# Mutating a minibinder against L-2-amino-thiazoline-4-carboxylic acid hydrolase

The target was L-2-amino-thiazoline-4-carboxylic acid hydrolase from Eubacteriales.

Target sequence, possibly a single domain: MDSNMVFWFQGFEKGIAALEQIEREKLFRACGKNCVQQGTLAFYQELYQAAGGDVHRFFTAVNEFPGLRSETIEEQKAYFFSFEQCSCVLYTEGYVRSPLLCECSRQSILFALETLWPDKRFRVEPNGTILSGSKECKWKIILE

Starting binder sequence: GSVEEALEEVIKYKIEAAKDLIEALKEALENGDYEEAKKIEQIITMMMQIHEGLLEILRERENN

Here is the predicted structure of the unmutated complex.
Amino acid sequence: MDSNMVFWFQGFEKGIAALEQIEREKLFRACGKNCVQQGTLAFYQELYQAAGGDVHRFFTAVNEFPGLRSETIEEQKAYFFSFEQCSCVLYTEGYVRSPLLCECSRQSILFALETLWPDKRFRVEPNGTILSGSKECKWKIILE
Amino acid sequence: GSVEEALEEVIKYKIEAAKDLIEALKEALENGDYEEAKKIEQIITMMMQIHEGLLEILRERENN
């Protein structure tokens, strides 16, 4: 069982390492959208409703939940959004160790923000992830 | 190139990895471990999406 999975994911890791960044973005868009729709998007939608659709109140409210954190860089313009642990199933189950997998998380966050605020444009930038050696997964969210 | 080599490995092991995941899913369901079953379903979905995405990228490279 595990050896076929190991070999498949070794091929996957070689593949993502050989791609250009824009190609990785394309590759992970579907996975990221799928992953966030397994429950996390519904949670964000509840938070959005409680915030009355306001971006600042949304990110402020994140701090009320264990394992999540947000820091205001500039109100209504830029925030850090952090997870204390990586919850990607490919990482937690031991199949993937490459930090290039984190593009999946980036696409998940981006899709969620675009779903909550379809009239806004967001940029999501990594600011250190567990796969890349950090103690948490930290994302810089920029409203454009 | 390297993307073609990666795709070759992905294709080579896709069927057997999928069979192993389906068997693990059946076992999780028989044991009533629905949390484990959801993890396995997510892995299967991601594997399919990654495979299709790699094929699409290779197709785009060949056409451009």
């Amino acid at each position: 069982m595990d050896s076929n999975m190991v070999f498949w994911f070794q091929g996957f890791e070689k593949g993502i390492a050989a791609l250009e960044q824009i190609e990785r973005e394309k590759l992970f868009r579907a996975c990221g959208k799928n992953c966030v729709q397994q429950g996390t998007l519904a949670f964000y939608q509840e938070l959005y409703q409680a915030a009355g659709g306001d971006v600042h109140r949304f990110f402020t409210a994140v701090n009320e939940f264990p394992g999540l954190r947000s820091e205001t860089i500039e109100e209504q313009k830029a925030y850090f959004f952090s997870f204390e642990q990586c919850s990607c199933v490919l990482y937690t189950e031991g199949y993937v160790r490459s930090p290039l997998l984190c593009e999946c998380s980036r696409q998940s966050i981006l899709f969620a923000l675009e779903t909550l605020w379809p009239d806004k444009r967001f940029r999501v930038e990594p600011n250190g992830t567990i796969l890349s050696g950090s103690k948490e997964c930290k994302w810089k969210i920029i409203l454009e | 190139g390297s993307v073609e080599e990666a795709l070759e490995e992905v294709i080579k092991y896709k069927i057997e990895a999928a069979k192993d995941l389906i068997e693990a899913l059946k076992e999780a369901l028989e044991n009533g471990d629905y949390e484990e079953a959801k993890k396995i379903e997510q892995i299967i979905t991601m594997m399919m999406q990654i495979h299709e995405g790699l094929l699409e990228i290779l197709r785009e490279r060949e056409n451009n």

All structures and binding outcomes here were computed, not measured.

## I43S

Computationally, the binder carrying I43S bound far less favorably than the starting sequence, which remained the working design. In the binder's second helix, I43 had rested against target V89, L90, E93 and Y95. The small, polar serine only grazed them, probably leaving a largely hydrophobic patch uncovered. The salt bridge from binder K39 to target E93 also disappeared.

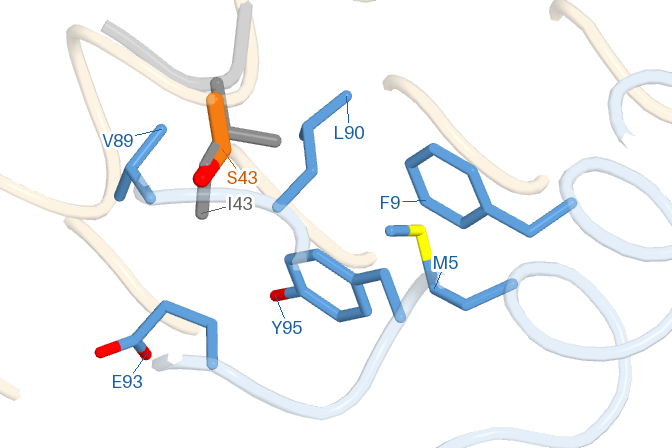
I43S near target V89, L90, E93 and Y95, with the old side chain gray, the new one orange and target residues blue. In every panel, a dashed line is a polar contact in that particular model; a bond that most other predictions lack is treated as absent in the text.

## V10F

Judged against the working design, the V10F candidate's predicted hold was looser. This first-helix position kept its contacts with target W8 and G11 and reached F12. However, binder V3, A6 and I50 lost contact with target L19, K14 and W8, respectively, suggesting that the ring was too bulky for its surroundings.

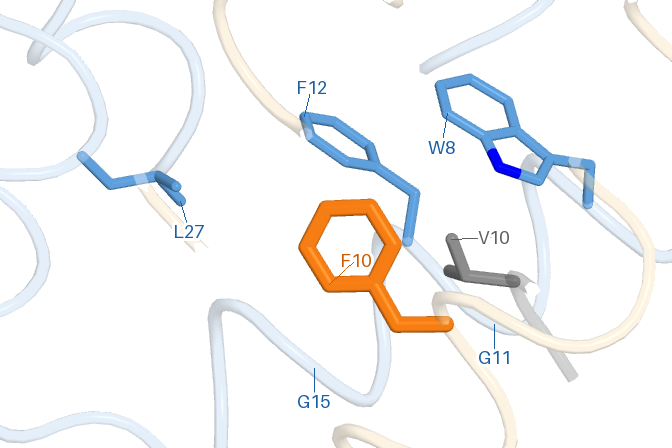
V10F beside target W8, G11 and F12.

## E16Y

For E16Y, the computed effect on binding was flat, and the mutation was not kept. Glutamate and tyrosine both lay against target N4 from the first helix, and the aromatic ring found no additional partner.

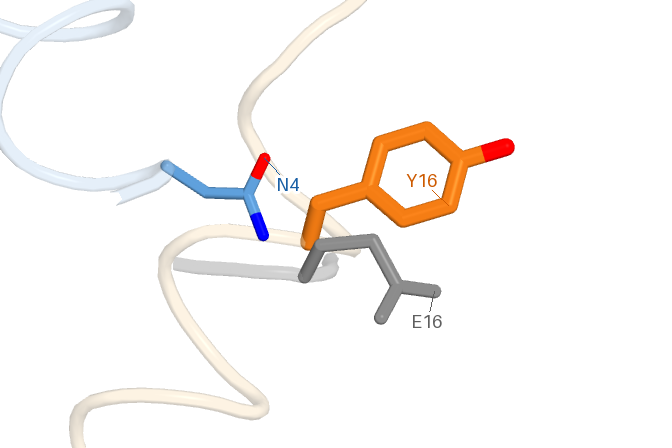
E16Y beside target N4.

## V3L

The binder carrying V3L was predicted to bind more favorably and became the working design. Near the start of the first helix, valine had touched target A18 and L19, whereas leucine engaged only L19. Elsewhere, binder L54 reached target G15, and binder R61 formed a hydrogen bond to the target's A18 backbone. The longer side chain may have helped both helices settle at this end.

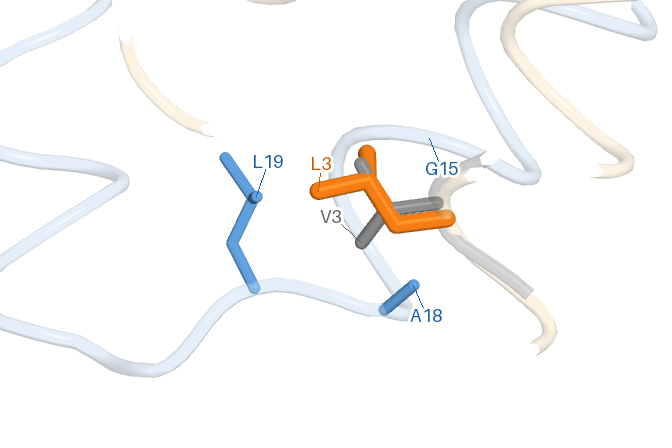
V3L near target G15, A18 and L19.

## Y13N

With Y13N, the modelled hold was far looser than the working design's. Both residues touched target F7 and W8 from the first helix, so the contact partners alone did not explain the result. A small polar amide probably covered those aromatic side chains less well than tyrosine's ring had.

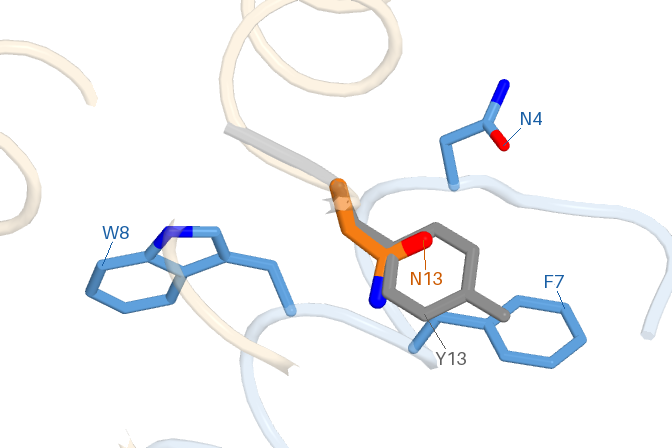
Y13N beside target N4, F7 and W8.

## A17K

The computed outcome of A17K was strongly negative for binding. One turn beyond Y13, alanine had fitted against target N4, M5 and W8. Lysine lost N4, while binder D20 lost its hydrogen bond to N4 and binder I50 left W8. A long, charged side chain apparently did not suit this close approach.

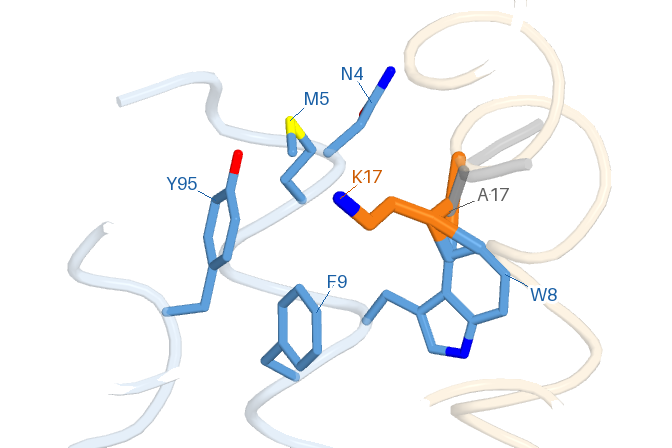
A17K among target N4, M5, W8, F9 and Y95.

## E60K

Computationally, the E60K candidate bound comparably to the working design and was set aside. The mutation replaced a salt bridge to target K26 with two positive charges in proximity. Near the end of the second helix, water may have screened both interactions.

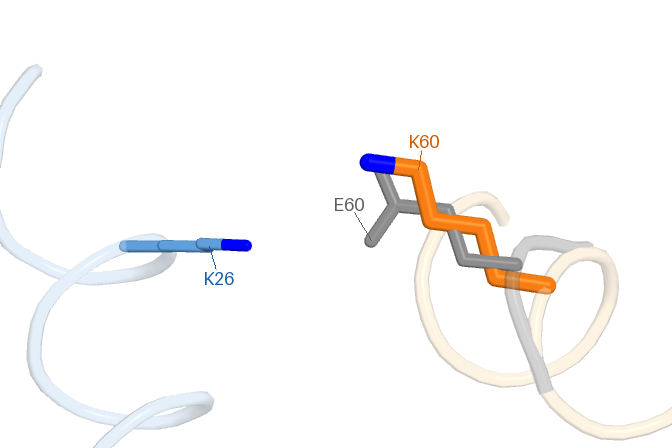
E60K beside target K26.

## V10I/I50L

The V10I/I50L candidate's predicted hold was firmer, and it became the working design. Binder I10 retained target W8 and G11 and added F12, although its backbone hydrogen bond to W8 was lost. In the second helix, L50 kept target F12 and C31 but exchanged W8 for L27 and F28, while binder H51 reached W8. These modest changes of shape plausibly filled the hydrophobic surface better, but neither mutation could be credited alone.

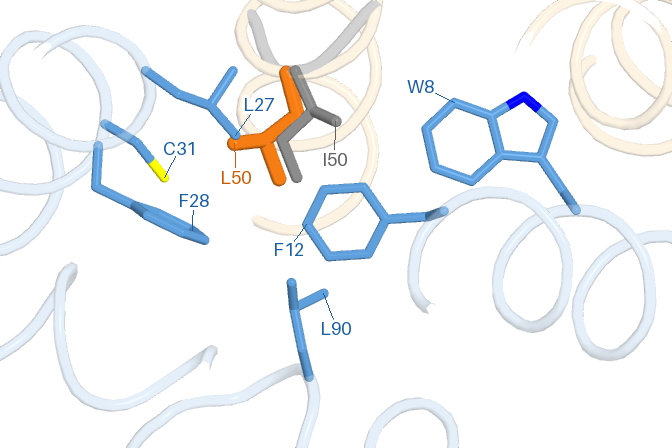
I50L, one of the paired mutations, among target W8, F12, L27, F28, C31 and L90.

## L3V/K14E

For L3V/K14E, the computed effect on binding was neutral, and neither mutation was retained. Back at binder position 3, valine only brushed target A18 and L19. At binder position 14, glutamate settled against target W8, which lysine had scarcely reached. A loss at one site may have offset a gain at the other.

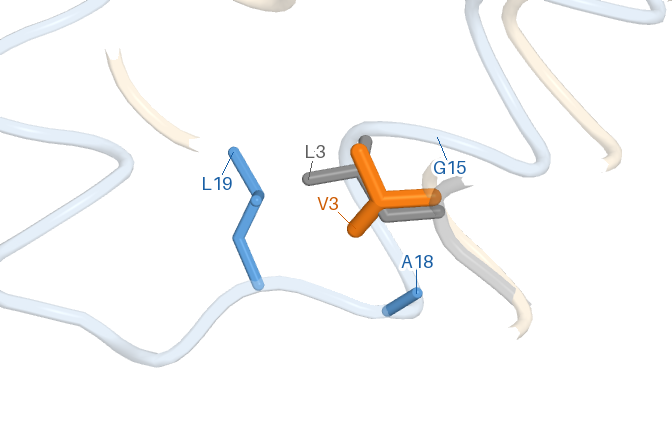
L3V, one of the paired mutations, near target G15, A18 and L19.

## I57V

The binder carrying I57V was predicted to bind less favorably than the working design. Late in the second helix, isoleucine had spanned target L19, E23 and L27. Valine, one carbon smaller, no longer reached L27, and that missing hydrophobic contact probably accounted for the decline.

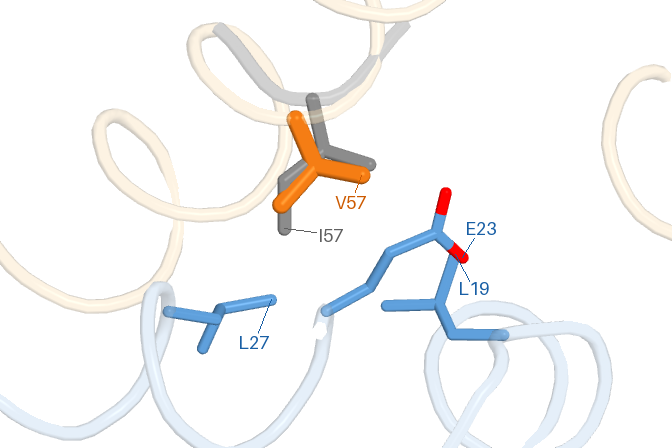
I57V beside target L19, E23 and L27.

## E41T

With E41T, the modelled hold was neither firmer nor looser, and the working design was unchanged. Neither side chain at this second-helix position made lasting contact with the target, consistent with the lack of effect.

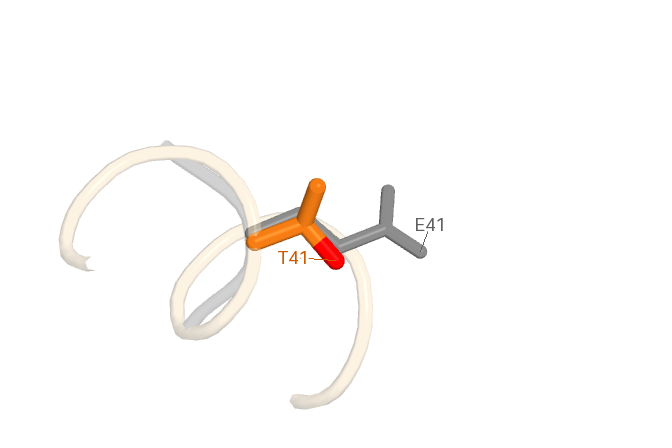
E41T, with no target residue close enough to be drawn.

## I43H

The computed outcome of I43H was sharply negative for binding. Histidine touched target E93 but abandoned isoleucine's partners, V89 and L90. Binder K39 also lost target V89, and binder M46 lost target C35. Since serine had likewise fared badly here, the site appeared to need hydrophobic character, which a larger polar residue could not supply.

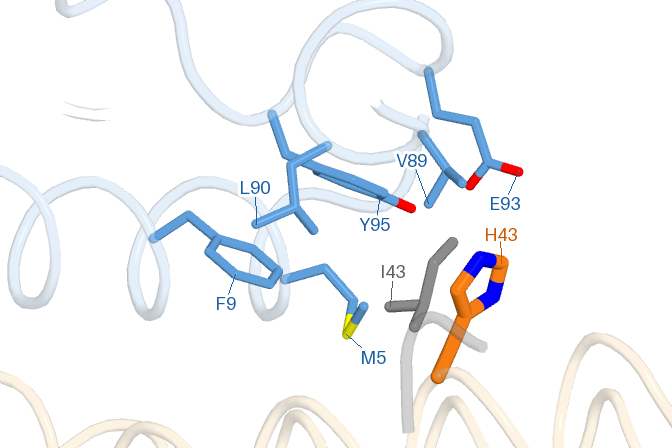
I43H near target M5, F9, V89, L90, E93 and Y95.

## T45H/L54V

Computationally, the T45H/L54V candidate bound much less favorably than the working design. Both mutations lay in the second helix. Histidine formed a hydrogen bond to target N34, which threonine had only skimmed. Valine, however, lost leucine's contact with target L19 and hardly reached L27. Lost hydrophobic packing was a plausible cause, although the two effects were not separated.

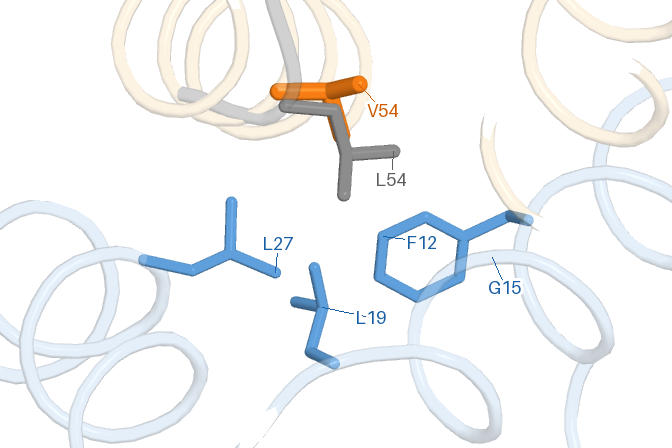
L54V, one of the paired mutations, near target F12, G15, L19 and L27.

## K14E

The predicted hold of K14E alone was firmer, making this candidate the working design. Binder K14 had made only glancing contact with target W8, whereas glutamate formed a hydrogen bond to it, presumably accepting from the indole NH. Binder H51 lost its W8 contact. The result supported the inference that L3V had masked a benefit in the earlier pair.

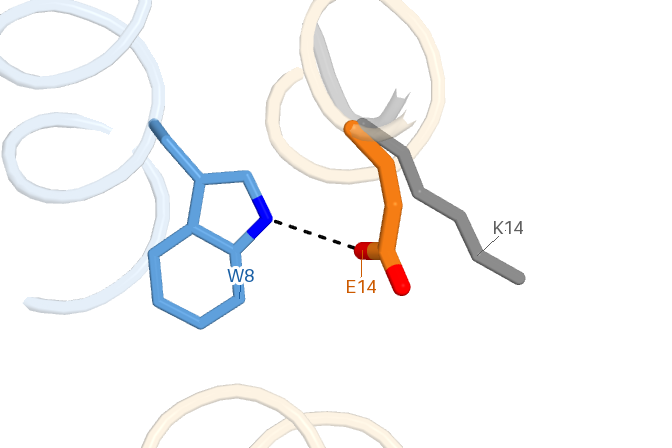
Binder mutation K14E beside target W8.

## A6M

For A6M, the computed effect on binding was strongly negative. Methionine kept alanine's contact with target K14 and added G15. However, nearby binder E9 stopped nestling against target G11 and K14, and binder E14 lost its hydrogen bond to W8. The extra bulk probably kept the first helix from seating closely.

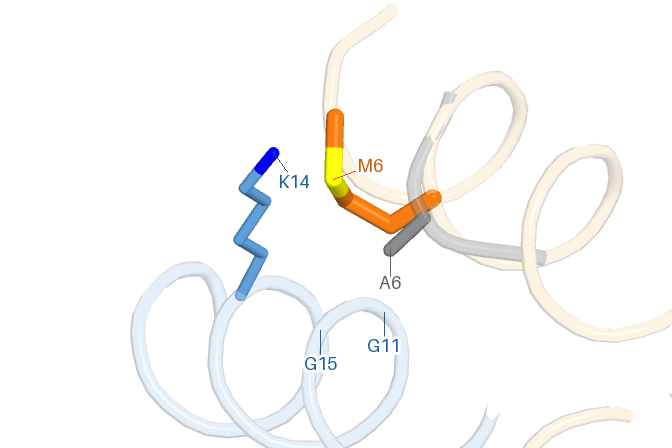
A6M near target G11, K14 and G15.

## Y13N/I57V

The binder carrying Y13N/I57V was predicted to bind less favorably than the working design. Asparagine again touched target F7 and W8, valine again fell short of L27, and binder E14 lost its hydrogen bond to W8. The decline was milder than for Y13N alone in an earlier working design, a difference the contacts did not explain.

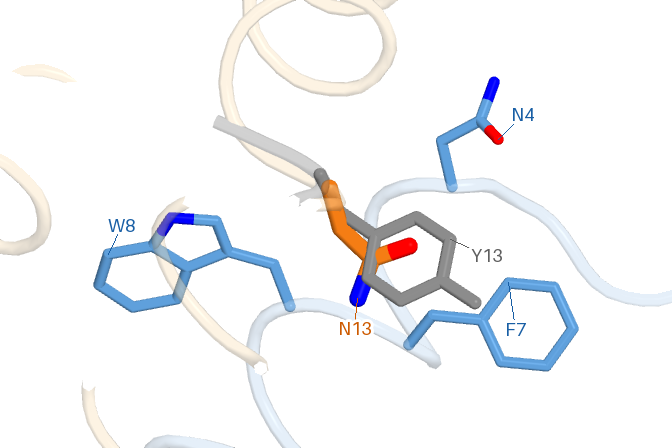
Y13N, one of the paired mutations, beside target N4, F7 and W8.

## L54Q

With L54Q, the modelled hold was looser. Glutamine kept target L27 and reached G15 but lost L19, and the hydrogen bond from binder E14 to target W8 disappeared. A polar amide probably suited the space between the target's leucines poorly. The valine candidate had also lost L19, pointing to a preference for leucine's reach and hydrophobicity together.

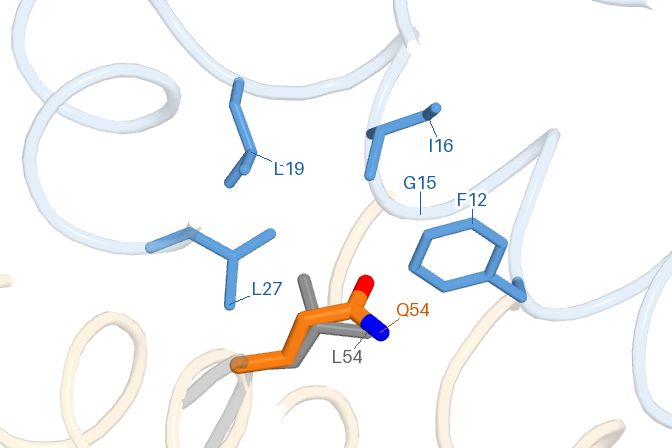
L54Q among target F12, G15, I16, L19 and L27.

## What the target wants from a binder

The best design carried V3L/V10I/K14E/I50L. It was predicted to bind far better than the starting sequence, and its interface was modelled with confidence.

Final binder sequence: GSLEEALEEIIKYEIEAAKDLIEALKEALENGDYEEAKKIEQIITMMMQLHEGLLEILRERENN

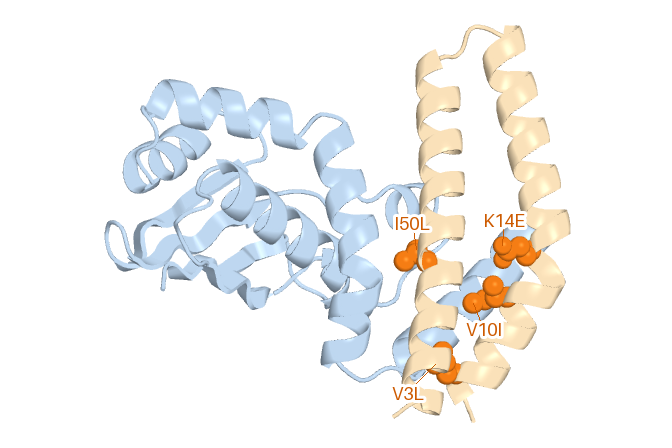
The final complex, with the target pale blue, the binder pale orange and the side chains that differ from the start as orange spheres.

The predictions favored well-fitted aliphatic side chains across both binder helices. I10 and L50, tested as a pair, together covered target W8, F12, L27 and F28. L3, L54 and I57 gathered around target L19, with the latter two also reaching L27, while I43 covered target V89 and L90.

Along the first helix, the predictions favored aromatic Y13 against target F7 and W8, E14 as a hydrogen-bond partner for W8, and small alanines at positions 6 and 17. The mutations tried at binder positions 16, 41 and 60 mattered little.

The changes they disfavored were long side chains at binder positions 6 and 17, phenylalanine at 10, small or polar replacements at 13, 43 and 54, and shortening at 57. Additional contacts were no guarantee of better predicted binding when they came at the expense of neighboring ones.